Side-chain swaps in an antibody Fv against HPr

The target is the phosphocarrier protein HPr from Gammaproteobacteria: MLTTQCTIVNAKGMHARAAAEVVKLAECYQSNITIKYQGKQVSADNLLNLLTLAANCGKTVEITAEGADEKQAIVALESLFHQGFYES

The starting Fv, numbered sequentially along each chain, is: VH: EVQLVQSGAEVKKPGASVKVSCKASGYTLTDYYMHWVRQAPGQGLEWIGYIIPGVGLPTYRRKFQGRVTMTADTSTSTVYMELSSLRSEDTAVYYCARPLPGTPLPFILGYWGQGTLVTVSS VL: DVQVTQSPSSLSASVGDRVTITCRSSQSIKGLFADDKLSWYLHKPGKAPQLLIYEASKRASGVPDRFSGSGSGTDFTLTISSLQPEDFATYYCQQINKGTVTFGQGTKVEIK

Backbone model:
Amino acid sequence: MLTTQCTIVNAKGMHARAAAEVVKLAECYQSNITIKYQGKQVSADNLLNLLTLAANCGKTVEITAEGADEKQAIVALESLFHQGFYES
Amino acid sequence: EVQLVQSGAEVKKPGASVKVSCKASGYTLTDYYMHWVRQAPGQGLEWIGYIIPGVGLPTYRRKFQGRVTMTADTSTSTVYMELSSLRSEDTAVYYCARPLPGTPLPFILGYWGQGTLVTVSS
Amino acid sequence: DVQVTQSPSSLSASVGDRVTITCRSSQSIKGLFADDKLSWYLHKPGKAPQLLIYEASKRASGVPDRFSGSGSGTDFTLTISSLQPEDFATYYCQQINKGTVTFGQGTKVEIK
Repeated sequence: MLTTQCTIVNAKGMHARAAAEVVKLAECYQSNITIKYQGKQVSADNLLNLLTLAANCGKTVEITAEGADEKQAIVALESLFHQGFYES
Repeated sequence: EVQLVQSGAEVKKPGASVKVSCKASGYTLTDYYMHWVRQAPGQGLEWIGYIIPGVGLPTYRRKFQGRVTMTADTSTSTVYMELSSLRSEDTAVYYCARPLPGTPLPFILGYWGQGTLVTVSS
Repeated sequence: DVQVTQSPSSLSASVGDRVTITCRSSQSIKGLFADDKLSWYLHKPGKAPQLLIYEASKRASGVPDRFSGSGSGTDFTLTISSLQPEDFATYYCQQINKGTVTFGQGTKVEIK
């Protein structure tokens, strides 16, 4: 099990398009991936639940991956967050 | 310009091992995954796996688990794929490939090495 | 592993013809984003493979606009609107699911 913290750097935060990018990436890995923010923890493969986090620009979330490819998943998700979900 | 330059052709006997190199230039090796794909004569493309060079972390297709080892040397910007216990069906052209930049999925293979022919014959 | 099947396995066509190749997954792809995990490659003898289309419909840089991709879910299509002599090659679709990359078996396009 691996845990990391990622800061949201895109202006719109974890809105529908950004959450969709998280789901797309999470589906490429076998590991169970969860995102925690302000005491709320949701699966990274559930678009609607990700939207309930309401995590805005400048906020930090906790990402946990558990499974055979957990480190690969964490590295990929860190990059996605650092790139601002490929939006300005 | 991104370039992936692979080591030269190899001829091996069954039961031996082969180690193919892929030297990356035009970008920082640790910024991208490196995939390996092969094509046997008369066959289609077959994905072998990938490595994350920055952490030295490989993922292998299940078929190759236990026979393949991928490593990276960041000081020389080179990744390696070693295949052991070679069989005649391992005769193929082996390619390294790097993901397309600017997309969130590290599995869209935008740049390819020139290929390395590995021949396994008795 | 998800199996990916291309149709046809081979075809012969003339310069100027419209060519259509299909790619079908053996399983329904879950979720809203199956299209984003589908790519097309061109492979010529003696050369490395070349990315043509990614995310089902986006052309890679430098790919002529006669190449287009479409489809969704389990059924995807590569279309060459007007076949050129340099387009004889084998074409592969690619899918990613649960840490595994899978290529279709290939479609060989021969120019008459």

Every structure and outcome here is a computed prediction, and none has been confirmed by experiment.

In the starting design, our first incumbent, heavy Thr103 in CDR-H3 hydrogen-bonds through its backbone to target Tyr86. Would the Fv bind better or worse with leucine in its place? Neither: binding is predicted to be similar, so threonine stays. Leucine makes the same bond, which needs no particular side chain.

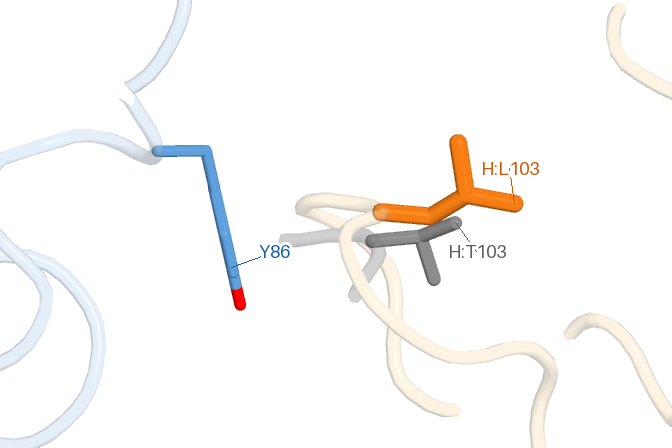
Leucine (orange) in place of heavy Thr103 (gray), with target Tyr86 (blue). Dashes in these pictures mark polar contacts in a single prediction; some don't hold up in repeat predictions, and the text doesn't count them.

Heavy Tyr33 in CDR-H1 hydrogen-bonds to target Tyr29 and the backbone of target Gln72. Is binding lost with phenylalanine in its place? No, predicted binding is preserved, and the incumbent stands. Without the hydroxyl, both bonds disappear and the ring only grazes target Tyr29, which suggests those bonds contribute little.

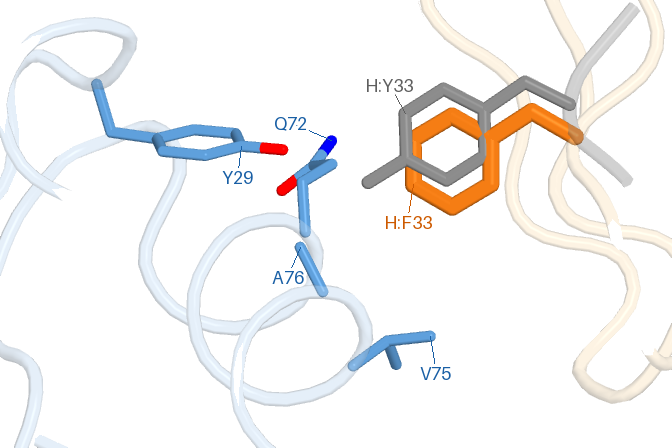
Phenylalanine in place of heavy Tyr33, with target Tyr29, Gln72, Val75 and Ala76.

Heavy Leu105 in CDR-H3 rests against Lys24, Leu25 and Cys28 on a target helix. Does isoleucine in its place help or hurt? It helps greatly in the prediction, and this candidate becomes the incumbent. Isoleucine keeps only target Cys28, but neighboring heavy Pro106 now meets target Leu25. Branching closer to the backbone may let the loop settle more snugly. Light Leu32 also gains contacts with target Glu27 and Leu47, though it does so in both earlier candidates without benefit.

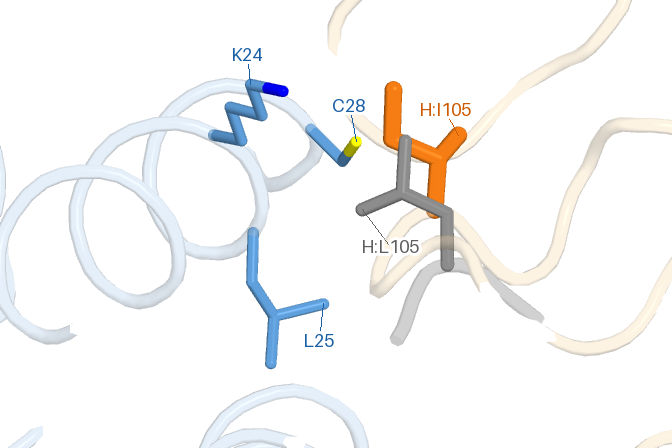
Isoleucine in place of heavy Leu105, with target Lys24, Leu25 and Cys28.

Light Lys37 in CDR-L1 lies against target Glu27 and Cys28, forms a salt bridge with that glutamate and hydrogen-bonds to the backbone of target Lys24. Does tyrosine in its place sacrifice binding strength? Yes, a great deal of predicted strength is lost. Tyrosine keeps the packing and the backbone bond, but offers the glutamate only a neutral hydrogen bond. The positive charge is probably what matters.

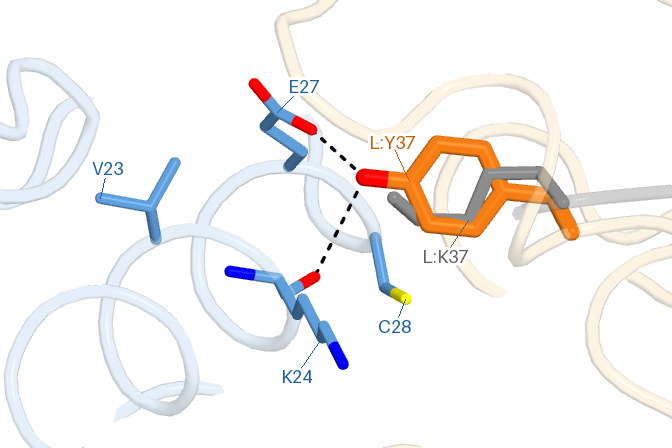
Tyrosine in place of light Lys37, with target Val23, Lys24, Glu27 and Cys28.

Heavy Thr59 in CDR-H2 hydrogen-bonds to target Gln72, and light Lys98 in CDR-L3 leans on target Gln30. Does a candidate with glutamine in place of the threonine and isoleucine in place of the lysine outperform the incumbent? No, it is predicted to underperform. Neither newcomer holds a steady contact, and light Lys37 loses part of its grip. Both originals may suit these polar partners better, but we cannot divide the blame.

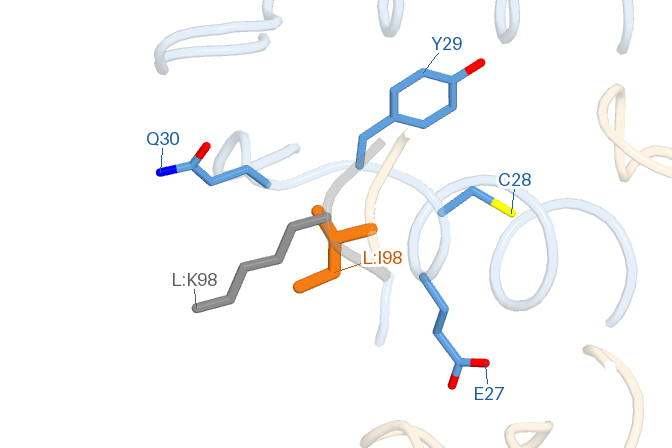
Isoleucine in place of light Lys98, with target Glu27, Cys28, Tyr29 and Gln30.

Light Phe33 in CDR-L1 covers target Ala20, Val23, Lys24 and Glu27, while light Ile96 in CDR-L3 touches target Cys28. Would binding be better or worse with leucine and threonine in their respective places? Worse, by the prediction. Leucine loses target Glu27, threonine makes no lasting contact, and the salt bridge from light Asp36 to target Lys24 goes. The smaller side chains may cover the helix less fully.

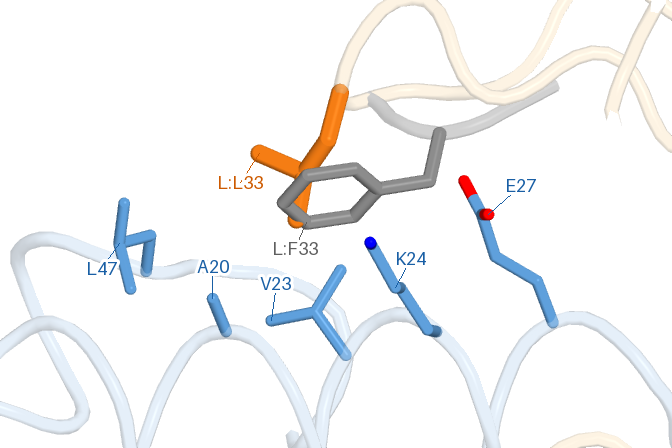
Leucine in place of light Phe33, with target Ala20, Val23, Lys24 and Glu27.

Return to light Lys37 and its salt bridge with target Glu27. Is binding lost with aspartate in place of this lysine? Yes, predicted binding declines sharply. The short aspartate merely brushes target Cys28 and puts a negative charge where the glutamate had a positive partner. As with tyrosine, losing the charge pair is the likely cost.

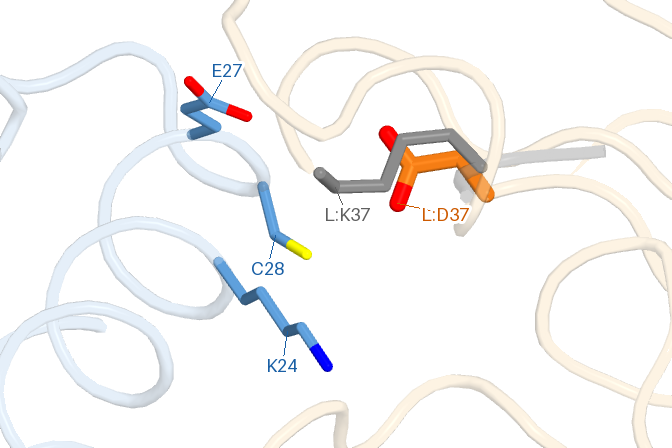
Aspartate in place of light Lys37, with target Lys24, Glu27 and Cys28.

Heavy Pro104 in CDR-H3 nestles among target Glu21, Lys24, Leu80 and Tyr86. Does leucine in its place help or hurt? It hurts predicted binding. Leucine trades target Leu80 and Tyr86 for target Leu25, which heavy Pro106 no longer touches. Proline's ring restricts the backbone and may hold the loop in a shape that fits.

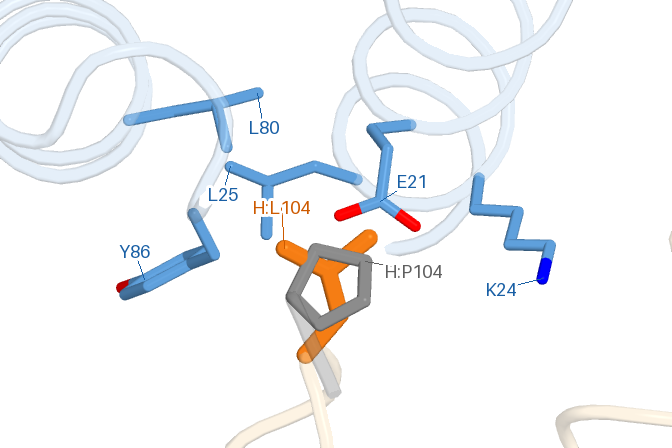
Leucine in place of heavy Pro104, with target Glu21, Lys24, Leu25, Leu80 and Tyr86.

Take that same proline together with light Phe33, the ring lying along the target helix. Do asparagine in place of heavy Pro104 and serine in place of light Phe33 sacrifice strength? Yes, the computed loss is large. Asparagine hydrogen-bonds to target Glu21 and still reaches target Leu80 and Tyr86, but serine holds nothing. Lost aromatic packing and a looser CDR-H3 could both contribute.

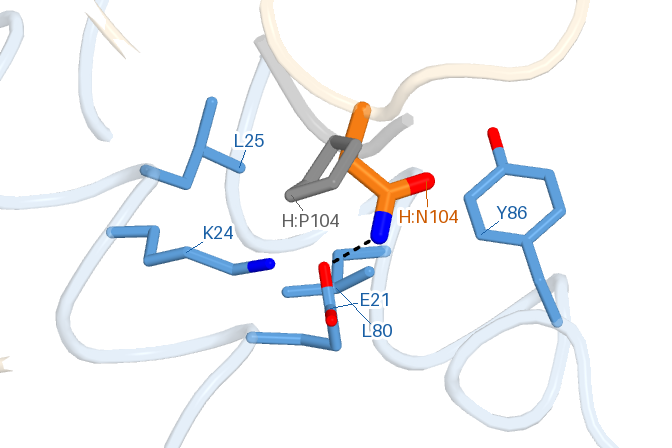
Asparagine in place of heavy Pro104, with target Glu21, Lys24, Leu25, Leu80 and Tyr86.

Heavy Phe107 in CDR-H3 presses on target Cys28 and Tyr29, while light Asn97 in CDR-L3 just skims that cysteine. Can we say that glutamate in place of the phenylalanine, with glutamine in place of the asparagine, beats the incumbent? We cannot; predicted binding is far weaker. Both new residues scarcely reach target Cys28. A carboxylate is probably a poor substitute for a ring on this largely nonpolar patch, although that swap is not tested alone.

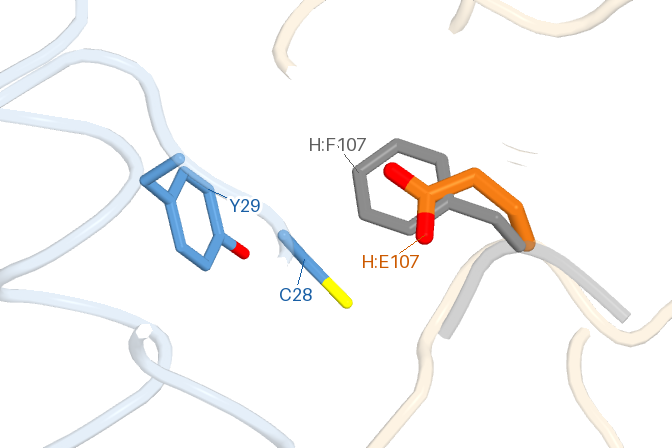
Glutamate in place of heavy Phe107, with target Cys28 and Tyr29.

Heavy Gly54 in CDR-H2 has no stable contact, whereas light Phe33 spans target Ala20, Val23, Lys24 and Glu27. Would the Fv bind better or worse with serine in place of the glycine and tyrosine in place of the phenylalanine? Better, the prediction says, and both swaps join the incumbent. Serine lightly touches target Val75, and tyrosine repeats the old contacts, including a backbone hydrogen bond to target Glu27. So small a change neither explains the gain nor shows which swap earns it.

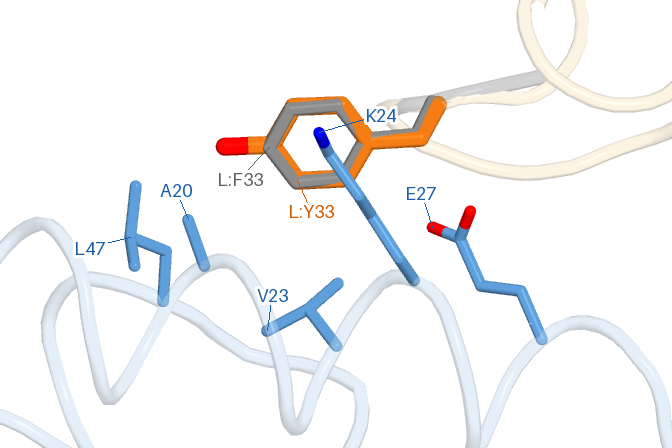
Tyrosine in place of light Phe33, with target Ala20, Val23, Lys24 and Glu27.

Heavy Ile105 sits against target Cys28. Is binding lost with proline in its place? Yes, modeled binding falls steeply. Proline still touches the cysteine, but target Leu25 now meets heavy Pro104 instead of heavy Pro106. Three consecutive prolines may force the loop into a less suitable shape.

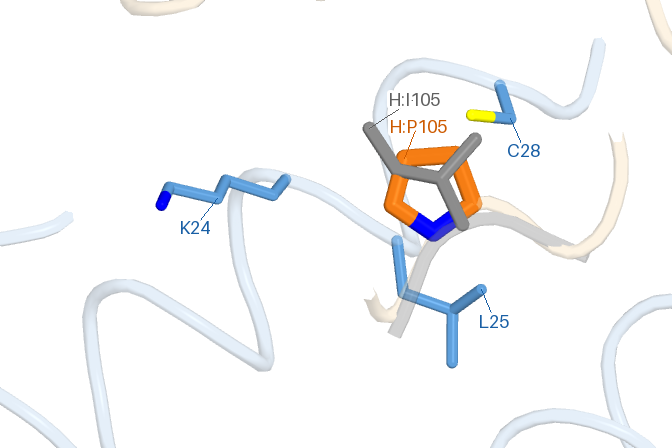
Proline in place of heavy Ile105, with target Lys24, Leu25 and Cys28.

Consider again heavy Phe107, on target Cys28 and Tyr29, and light Asn97, at the edge of that cysteine. Do tryptophan and aspartate in their respective places help or hurt? They are predicted to hurt. Tryptophan keeps both contacts, aspartate has none, and light Lys37 stops packing against target Glu27. Either the extra bulk or the new charge might disturb that lysine.

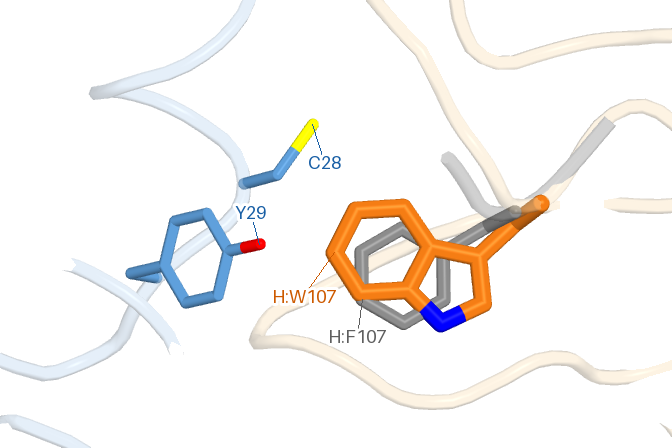
Tryptophan in place of heavy Phe107, with target Cys28 and Tyr29.

In the present incumbent, heavy Pro104 contacts target Glu21, Lys24 and Leu80. Does histidine in its place sacrifice strength? Yes, expected strength drops. Histidine hydrogen-bonds to target Glu21 and touches target Leu80 and Tyr86, but heavy Pro106 leaves target Leu25 and light Glu55 loses its salt bridge with target Lys24. A new bond apparently cannot repay the disturbance around the loop.

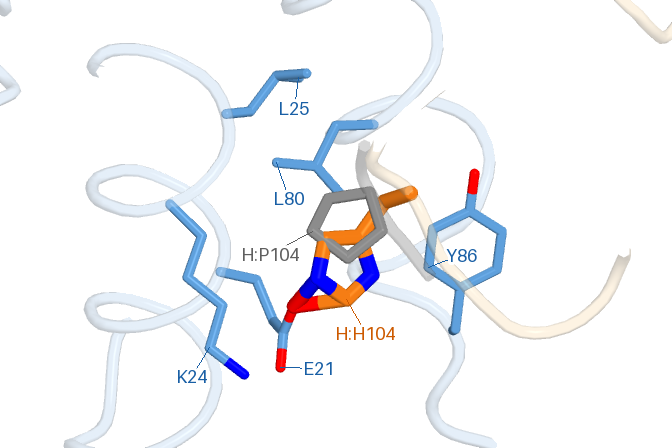
Histidine in place of heavy Pro104, with target Glu21, Lys24, Leu25, Leu80 and Tyr86.

Heavy Tyr33 still hydrogen-bonds to target Tyr29 and the backbone of target Gln72. Is it fair to say that a candidate with aspartate in its place outperforms the incumbent? It is; predicted binding improves, and the swap is carried forward. Aspartate has no steady target contact, while light Lys98 gains a backbone-to-backbone hydrogen bond with target Cys28. Since phenylalanine makes no real difference here, removing the ring or adding charge may help indirectly, but the contacts leave the cause open.

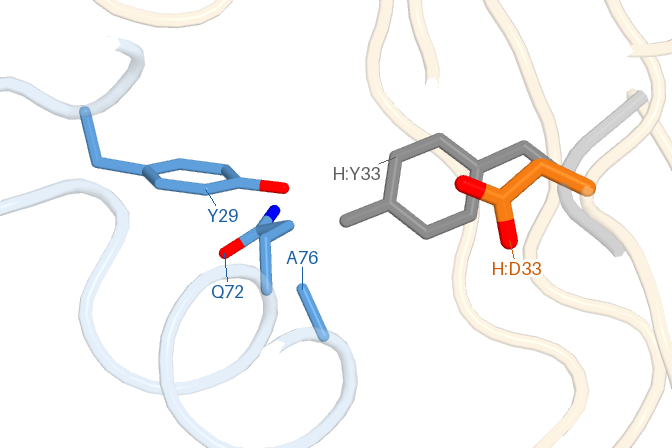
Aspartate in place of heavy Tyr33, with target Tyr29, Gln72 and Ala76.

Light Leu32 in CDR-L1 touches target Leu47 and hydrogen-bonds through its backbone to target Glu27. Would binding be better or worse with lysine in its place? Neither; it is expected to be similar, and leucine stays. Both contacts survive, presumably because lysine's hydrocarbon stem can stand in for leucine.

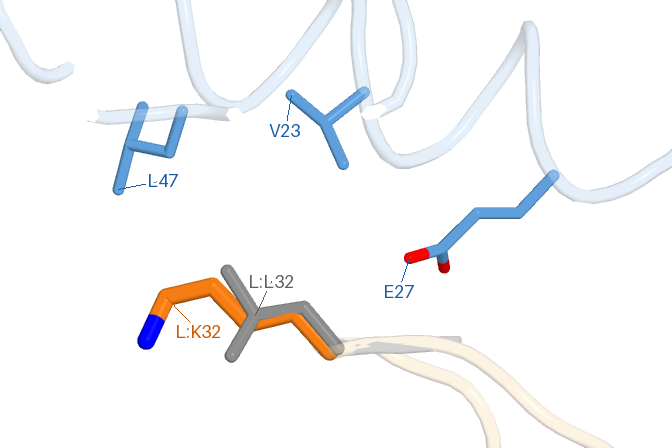
Lysine in place of light Leu32, with target Val23, Glu27 and Leu47.

Heavy Pro104 meets target Glu21, Lys24 and Leu80, and heavy Pro106 meets target Leu25. Is binding lost with glutamate in place of the first and serine in place of the second? Yes, the predicted decline is large. Glutamate only grazes target Glu21 and Tyr86, serine loses touch, and heavy Thr103 gives up its bond to target Tyr86. The loop probably loses rigidity, and target Glu21 may repel the new acid.

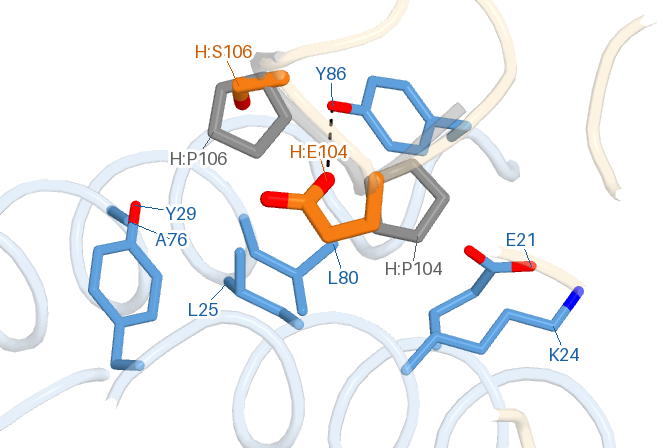
Glutamate and serine in place of heavy Pro104 and Pro106, with target Glu21, Lys24, Leu25, Leu80 and Tyr86.

Light Ala34 in CDR-L1 makes only glancing contact with target Glu27. Does glycine in its place help or hurt? It hurts, as modeled. Glycine has no steady contact, and adjacent light Tyr33 slips off target Lys24. Added backbone freedom may unsettle the loop that positions the ring.

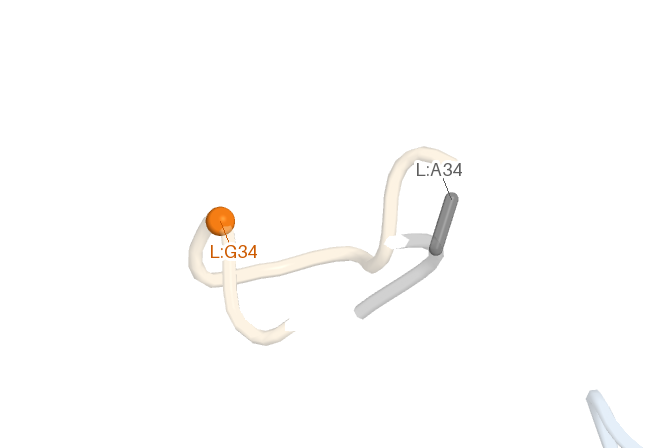
Glycine in place of light Ala34, with the old binder laid onto the new pose.

The best design overall, predicted to bind far better than the start, carries heavy Asp33, Ser54 and Ile105 along with light Tyr33: VH: EVQLVQSGAEVKKPGASVKVSCKASGYTLTDYDMHWVRQAPGQGLEWIGYIIPSVGLPTYRRKFQGRVTMTADTSTSTVYMELSSLRSEDTAVYYCARPLPGTPIPFILGYWGQGTLVTVSS VL: DVQVTQSPSSLSASVGDRVTITCRSSQSIKGLYADDKLSWYLHKPGKAPQLLIYEASKRASGVPDRFSGSGSGTDFTLTISSLQPEDFATYYCQQINKGTVTFGQGTKVEIK

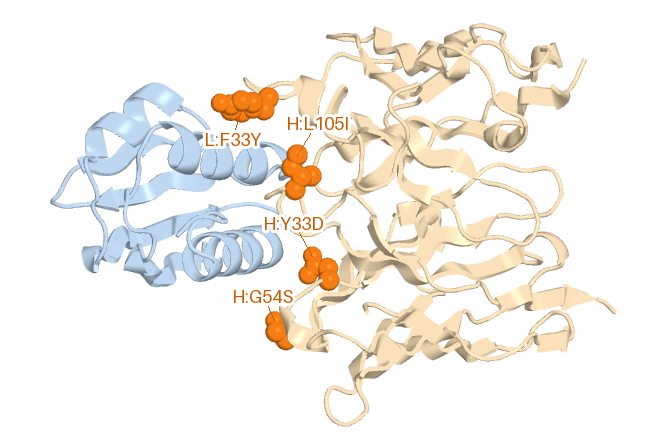
The final complex, with the target pale blue, the binder pale orange and side chains that differ from the start as orange spheres.

So what does this target want from a binder? The confidently modeled final interface centers on the target helix from Ala20 to Cys28. From CDR-H3, the predictions favor a firm, nonpolar surface: heavy Pro104 against target Glu21, Lys24 and Leu80, heavy Ile105 on target Cys28, heavy Pro106 on target Leu25, and heavy Phe107 across target Cys28 and Tyr29.

From the light chain, they favor an aromatic ring at position 33, alanine rather than glycine beside it, and a positive lysine at position 37 facing target Glu27. Light Asp36 and Glu55 pair with target Lys24, light Ile96 and Lys98 reach target Cys28 and Gln30, and heavy Ile52, Leu57 and Thr59 gather around target Gln72.

There is latitude at heavy 103 and light 32, which bond through their backbones, and heavy 33 does best, among the residues tried, with an aspartate that makes no steady contact. The predictions argue against removing the positive charge at light 37, replacing heavy Pro104, or putting leucine or proline at heavy 105. On the less certain evidence of paired swaps, they also disfavor losing the ring at light 33 and making heavy 107 acidic or bulkier.